Q: The target is a TusE/DsrC/DsvC family sulfur relay protein from a Gammaproteobacteria bacterium.

Target sequence: MTNIEQNTSYSPTGNNDSSDRAREVENWNIEQLMHNADQHGVDISDHHLDVIHFLRDYYVENGWPKKTHELTRLLDKKFKHIGGKRYLHQLFPQGPLTQGAQLAGLPALYNVVDRSFGTAH

Starting minibinder: SEEEELRALAAFFSRRFSPRQLRLFARHQPYPRRSLERIFAREAARRGISEEAAKKLFEAFLKELKKKA

Computed backbone of the complex, before any changes:
């Protein structure tokens, strides 16, 4: 398998343009957010919502990147002012991409390395 | 009355969310606040409150929420 001509993004639900993805995720609500946050042991804060909004906007505009580290780097850069990826793992102990997407009502990313190198697989 | 309706709707929300959570959702646009408004409108409709009146009651609800901060 070679990656020479592969697409750089994907949608796990097959929604390949931005308007379809926007419709896919428009039903997200605070009742579902709070239920999922309780299940994850997360006390939702302003910074959690900032990350959730970033992930939602990113997914709607771009889908998920096939190379997950690209999104990890964007998150670190976007939130560098509050501590970057170290702080993001404090907000989302089981991983900012894994927990962040679940709390944001977004489809799960494939092959994510979130908590440690041993949990991606 | 509007006051009785607002009190009932506010009580509905206080059973589900803390004041901190409600203020958090109200200040984050568009999604948490829009979701809060949708739940409010759904409950208002269940109580026979018109869509127009529900919108006015929602604005009053937000104002009362800010006073309790």
């Amino acid at each position: 398998m070679t990656n020479i001509e592969q697409n750089t993004s994907y949608s796990p639900t097959g929604n390949n343009d931005s308007s379809d993805r926007a419709r896919e995720v428009e039903n997200w609500n605070i009742e579902q957010l709070m239920h999922n946050a309780d299940q994850h042991g997360v006390d939702i804060s302003d910074h959690h919502l900032d990350v959730i909004h970033f992930l939602r906007d990113y997914y709607v505009e771009n889908g998920w990147p096939k190379k997950t580290h690209e999104l990890t780097r964007l998150l670190d850069k976007k939130f560098k002012h509050i501590g970057g990826k170290r702080y993001l793992h404090q907000l989302f102990p089981q991983g900012p991409l894994t927990q962040g997407a679940q709390l944001a009502g977004l489809p799960a990313l494939y092959n994510v390395v979130d908590r440690s190198f041993g949990t991606a697989h | 009355s509007e006051e009785e309706e607002l009190r009932a709707l506010a009580a509905f929300f206080s059973r589900r969310f803390s004041p901190r959570q409600l203020r958090l959702f109200a200040r984050h646009q568009p999604y948490p606040r829009r979701s809060l408004e949708r739940i409010f409108a759904r409950e208002a409709a269940r109580r026979g409150i018109s869509e127009e009146a529900a919108k006015k009651l929602f604005e009053a609800f937000l104002k009362e929420l800010k006073k309790k901060a």

All structures and binding effects here are computed, not measured.

Would threonine in place of the binder's Arg27, with serine in place of Arg38, likely compromise its hold on the target?

A: Yes, likely severely, and no reliable bound structure emerges. Arg27 originally forms a salt bridge with the target's Asp46, and Arg38 hydrogen-bonds to the backbone of its Glu26. Both replacements are short and uncharged, but their effects cannot be separated here.

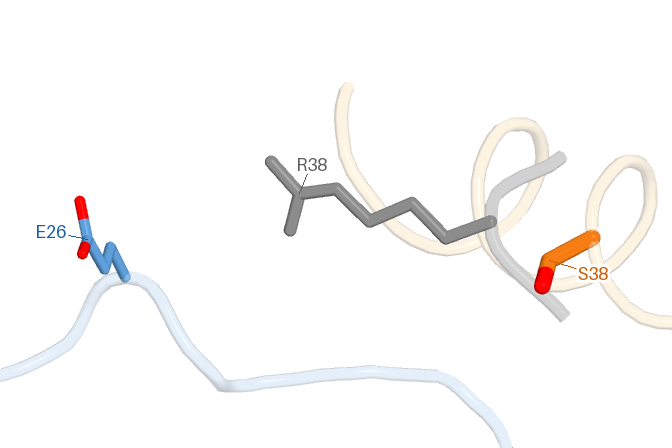
Serine in place of Arg38 near the target's Glu26, with the old side chain gray, the new one orange and target residues blue. In every panel, a dashed line is a polar contact in that particular model; the discussion ignores those that don't recur across predictions.

Q: Does the candidate with methionine in place of Phe25 show enhanced affinity over the starting design?

A: No, predicted affinity is greatly diminished, and the binding position becomes uncertain. Phe25, in the binder's second helix, rests on the target's Ile30 and Met34. Methionine is also hydrophobic, but a flexible chain may not cover that patch as a broad, rigid ring does.

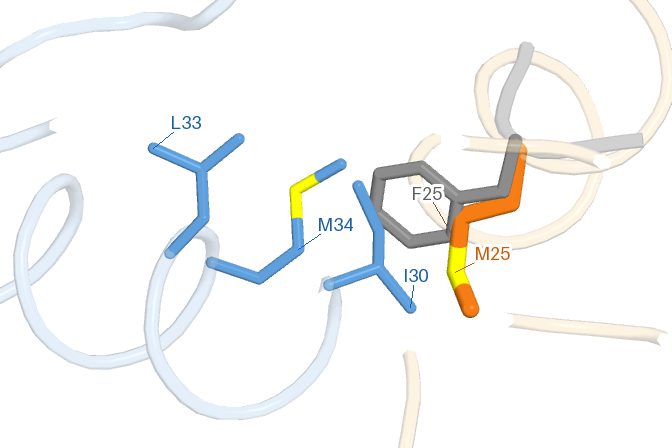
Methionine in place of Phe25, with the target's Ile30, Leu33 and Met34.

Q: What's the effect on binding of isoleucine in place of Leu36, in the binder's third helix?

A: Negative, as modelled. Either side chain touches the target's Ile30, but the neighboring Ser35 loses its contact with the target's Asn29. Isoleucine branches closer to the backbone, which may nudge the helix out of its fit.

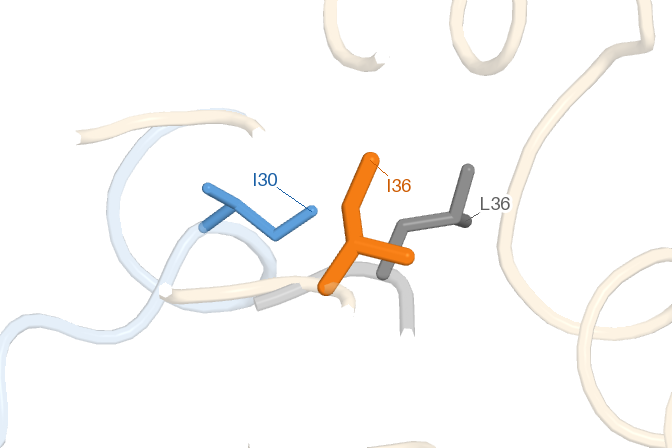
Isoleucine in place of Leu36, beside the target's Ile30.

Q: Is asparagine in place of Arg27 likely to be harmful to binding?

A: No, likely neutral. This second-helix position gives up its salt bridge to the target's Asp46 and makes no steady contact, while the binder's Tyr31 gains one with the target's Asp57. The bridge seems dispensable, so the earlier double mutation probably suffers from threonine itself, the loss of Arg38, or the combination. The starting sequence remains the best design so far.

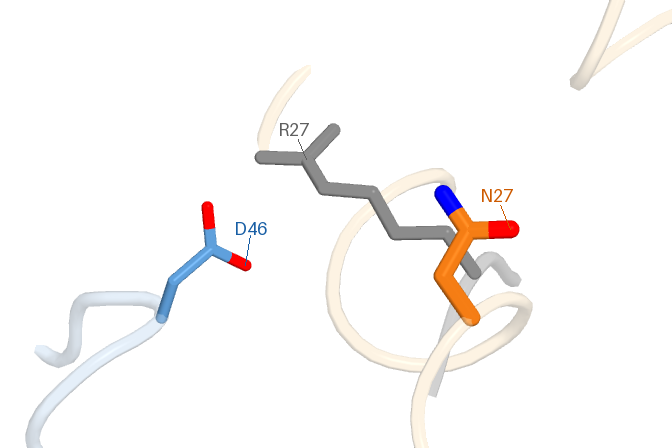
Asparagine in place of Arg27, near the target's Asp46.

Q: Would alanine in place of His28 likely weaken the binder's grip?

A: Yes, likely by a lot, leaving no dependable model of the complex. From the loop between the binder's second and third helices, His28 hydrogen-bonds to the target's Asp46 and lies against both Asp46 and Leu49. Alanine's methyl group offers no hydrogen bond and little surface, which plausibly explains the drop.

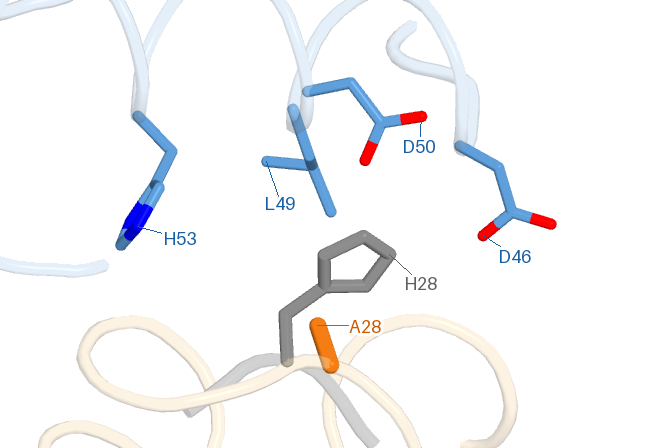
Alanine in place of His28, with the target's Asp46, Leu49, Asp50 and His53.

Q: Does histidine in place of Gln29, together with lysine in place of Ile39, enhance affinity?

A: No, computed affinity falls sharply, with no clear docking position. In the binder's third helix, Gln29 only grazes the target's His53, whereas Ile39 sits against its Ile30 and Glu31. A charge beside the hydrophobic Ile30 could be costly, though either mutation might be responsible.

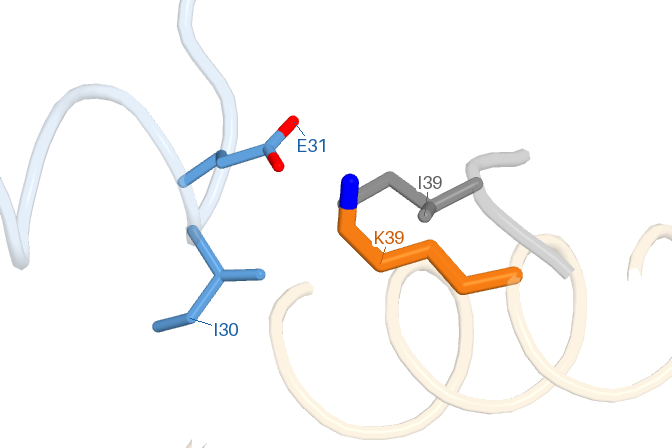
Lysine in place of Ile39, with the target's Ile30 and Glu31.

Q: What does tyrosine in place of Leu24 do to binding?

A: Negative, and strongly so in the prediction, which no longer places the binder with confidence. From the second helix, Leu24 nestles against the target's Ile44, Ser45, Asp46 and Leu49. A larger ring with a polar tip may simply not fit there.

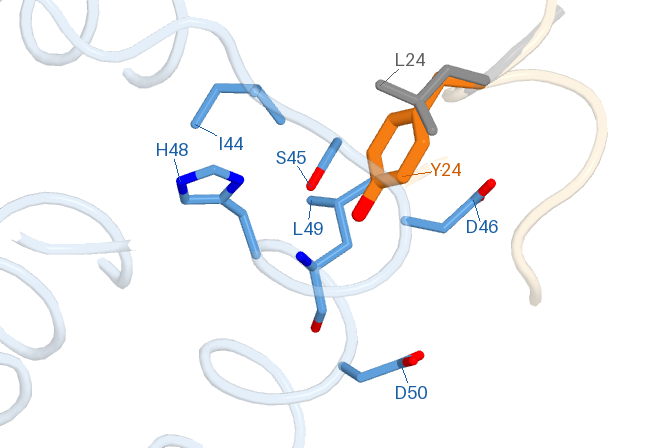
Tyrosine in place of Leu24, overlaid on the earlier design's pose, with the target's Ile44, Ser45, Asp46, His48, Leu49 and Asp50.

Q: Is asparagine in place of Leu24, with tyrosine in place of Pro32, likely to harm binding?

A: Yes, likely very harmful, and no convincing complex forms. Polar asparagine removes leucine's hydrophobic surface, while tyrosine replaces a compact third-helix proline that touches the target's Trp28, Leu49 and His53. Both candidates that alter Leu24 fare badly, but this pair cannot tell us what tyrosine at position 32 does alone.

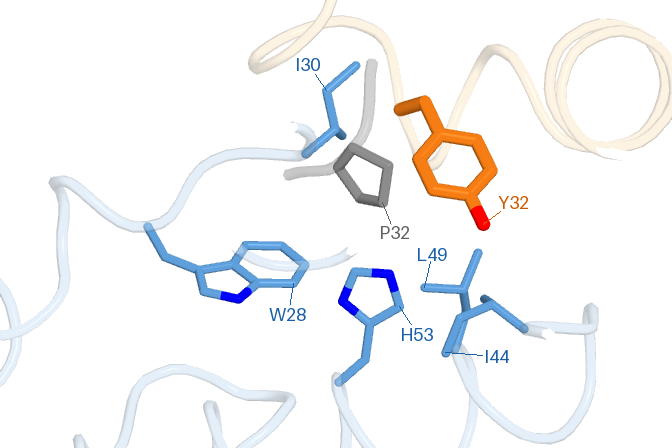
Tyrosine in place of Pro32, superimposed on the earlier design's pose, with the target's Trp28, Ile30, Ile44, Leu49 and His53.

Q: Would glycine in place of Ala26 likely compromise the hold?

A: Yes, likely to a large degree, with the binder's placement left in doubt. Contacts don't explain this, since Ala26 has no steady partner on the target. Glycine tends to destabilize helices, so it may loosen the one carrying the binder's Leu24 and Phe25.

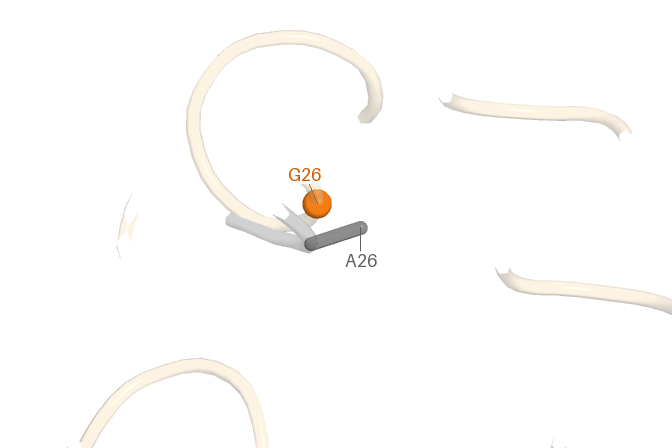
Glycine in place of Ala26, with no target residue close enough to be drawn.

Q: Does the candidate with tyrosine in place of both Arg20 and Arg27 show enhanced affinity?

A: No, its expected affinity is much diminished, and its bound arrangement is unresolved. Arg20, in the second helix, forms a salt bridge with the target's Asp43 and hydrogen-bonds to the backbone of its Ile44, while Arg27 pairs with its Asp46. Two bulky, neutral rings may suit this acidic stretch poorly, though neither is tested alone.

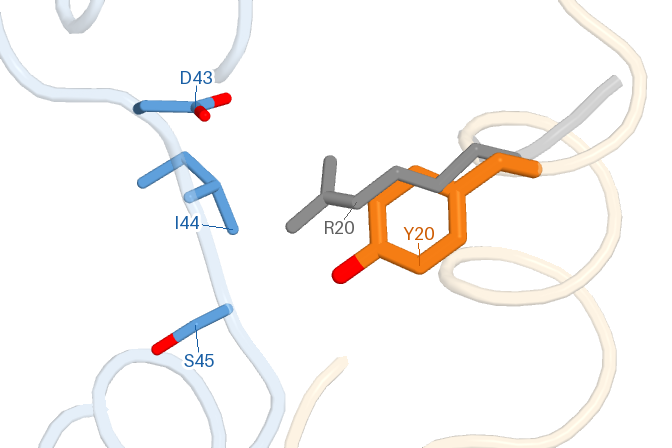
Tyrosine in place of Arg20, laid onto the earlier design's pose, with the target's Asp43, Ile44 and Ser45.

Q: What's the effect of lysine in place of Arg20, combined with methionine in place of Tyr31?

A: Positive, by prediction. Lysine keeps the charge but holds no steady contact, losing arginine's links to the target's Asp43 and Ile44. In the third helix, Tyr31 lies against the target's Trp28 and His53; methionine keeps the Trp28 contact, and its backbone hydrogen-bonds to His53. A slimmer side chain may settle better there, but neither mutation can take sole credit. Both carry forward in what is now the best design so far.

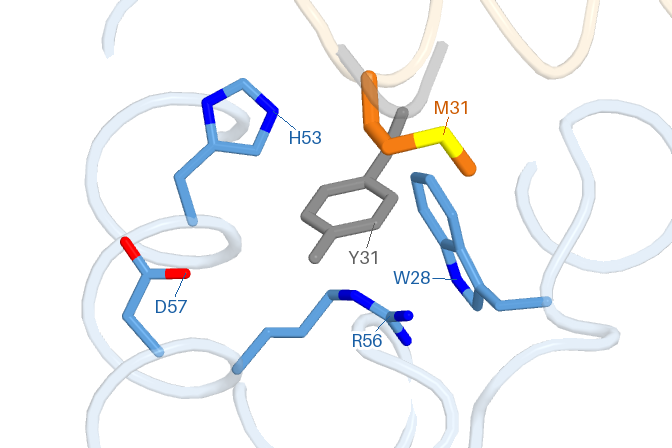
Methionine in place of Tyr31, with the target's Trp28, His53, Arg56 and Asp57.

Q: Is lysine in place of His28, along with histidine in place of the new Met31, likely to be harmful?

A: Yes, likely very harmful, with no trustworthy bound structure. In the best design so far, His28 hydrogen-bonds to the target's Asp46 and also touches its Leu49 and His53, while Met31 leans on its Trp28. Lysine lacks histidine's flat ring, and histidine is more polar than methionine. Either could matter, though the alanine result already suggests that His28 is hard to replace.

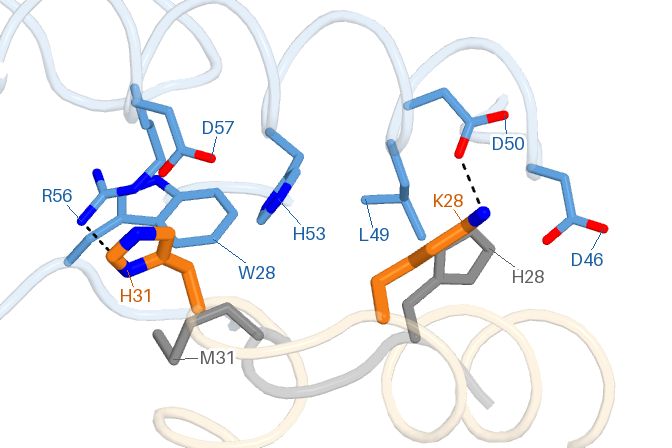
Lysine in place of His28 and histidine in place of Met31, with the target's Trp28, Asp46, Leu49, Asp50, His53, Arg56 and Asp57.

Q: Would valine in place of Ile39 likely loosen the hold?

A: Yes, likely a great deal. Isoleucine reaches the target's Ile30 and Glu31, whereas valine, a carbon shorter, only brushes Glu31. The binder's His28 also loses touch with the target's His53. Hydrophobic character alone seems insufficient here without the length.

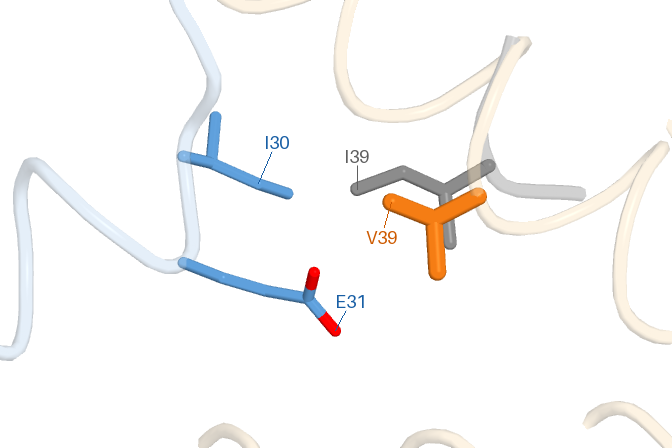
Valine in place of Ile39, with the target's Ile30 and Glu31.

Q: Does tyrosine in place of Phe12 enhance affinity over the best design so far?

A: No, predicted affinity is comparable, and the mutation is not kept. Phe12, in the binder's first helix, makes no steady contact, and tyrosine just skims the target's Glu31. The position seems too peripheral for an added hydroxyl to matter.

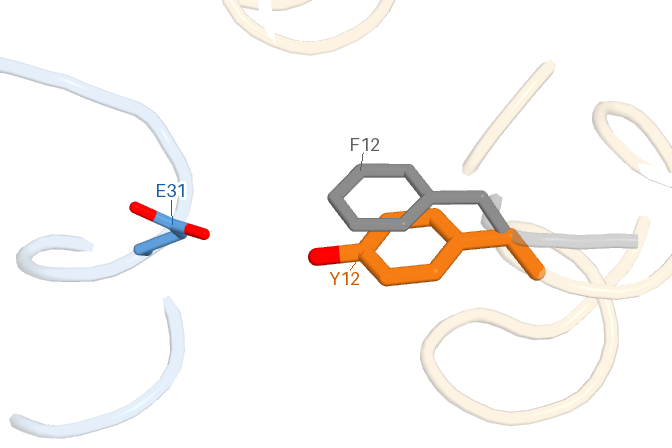
Tyrosine in place of Phe12, near the target's Glu31.

Q: How does phenylalanine in place of Pro32 affect binding?

A: Positive, as computed, and the mutation is kept. Proline here touches the target's Trp28, Ile30 and Leu49; phenylalanine retains these and reaches Leu33, apparently filling a hydrophobic hollow more fully. The binder's Arg16 and Lys20 gain salt bridges to the target's Glu31 and Asp43, respectively, and its Gln21 meets the target's Met34. In exchange, the binder's His28 and Ile39 slip off the target's His53 and Ile30, respectively. Since a ring fits here, the earlier candidate with Tyr32 may have suffered from its hydroxyl or from the accompanying Asn24.

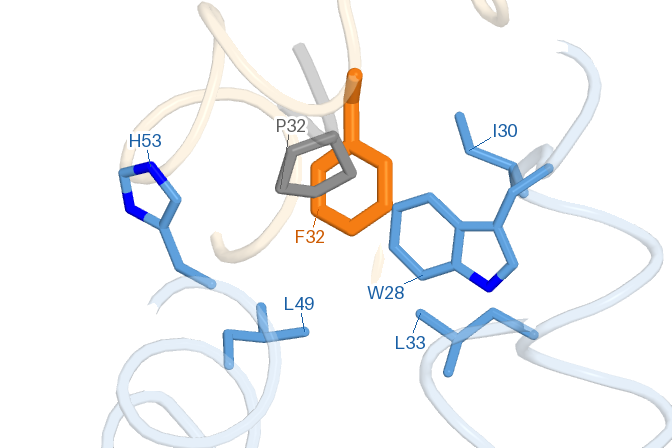
Phenylalanine in place of Pro32, with the target's Trp28, Ile30, Leu33, Leu49 and His53.

Q: Is leucine in place of Met31 likely to be harmful to binding?

A: No, likely beneficial, and it is kept too. With Phe32 alongside, both side chains touch the target's Trp28, Leu49 and His53, so leucine's advantage may lie in its firmer, branched shape. The binder's Arg34 gains a salt bridge to the target's Glu26, while its Gln21 lets go of the target's Met34 and its Phe32 of the target's Trp28.

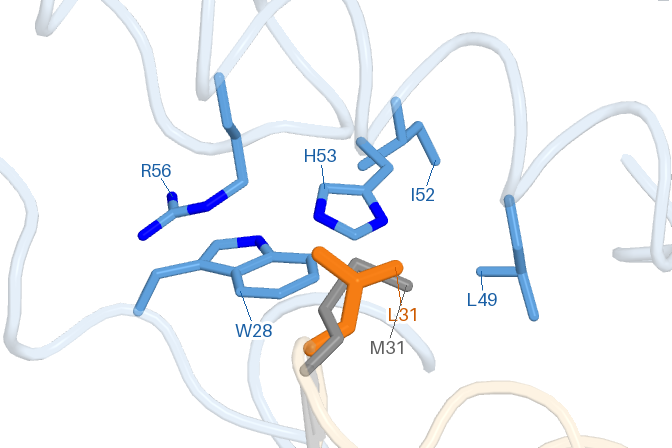
Leucine in place of Met31, with the target's Trp28, Leu49, Ile52, His53 and Arg56.

Q: Which design comes out best overall?

A: The one carrying Lys20, Leu31 and Phe32. It is predicted to bind far better than the start, with a confidently modelled interface.

Final sequence: SEEEELRALAAFFSRRFSPKQLRLFARHQPLFRRSLERIFAREAARRGISEEAAKKLFEAFLKELKKKA

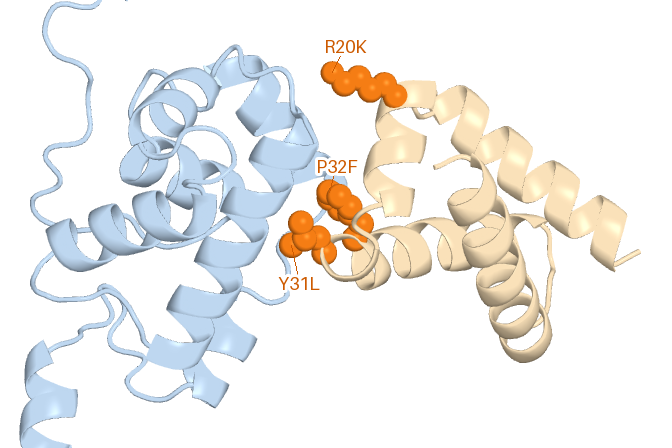
The whole final complex, with the target pale blue, the binder pale orange and side chains that differ from the start as orange spheres.

Q: What does this target want from a binder?

A: The predictions favor well-fitted hydrophobic side chains at the center. The binder's Leu24 covers the target's Ile44 and Leu49, Phe25 its Ile30 and Met34, Leu31 its Trp28, Leu49 and His53, and Phe32 its Ile30, Leu33 and Leu49. The binder's Phe17, Ser35 and Leu36 also gather around the target's Ile30, while His28 supplies a ring and a hydrogen bond at the target's Asp46.

Around that center, the binder's positive Arg16, Lys20, Arg27 and Arg34 meet the target's Glu31, Asp43, Asp46 and Glu26, respectively, though the Arg27 bridge appears optional.

The predictions disfavor tyrosine at binder position 24, methionine at 25, glycine at 26 and alanine at 28. Even conservative swaps, such as isoleucine at 36 or valine at 39, look costly, so shape seems to matter here as much as hydrophobic character.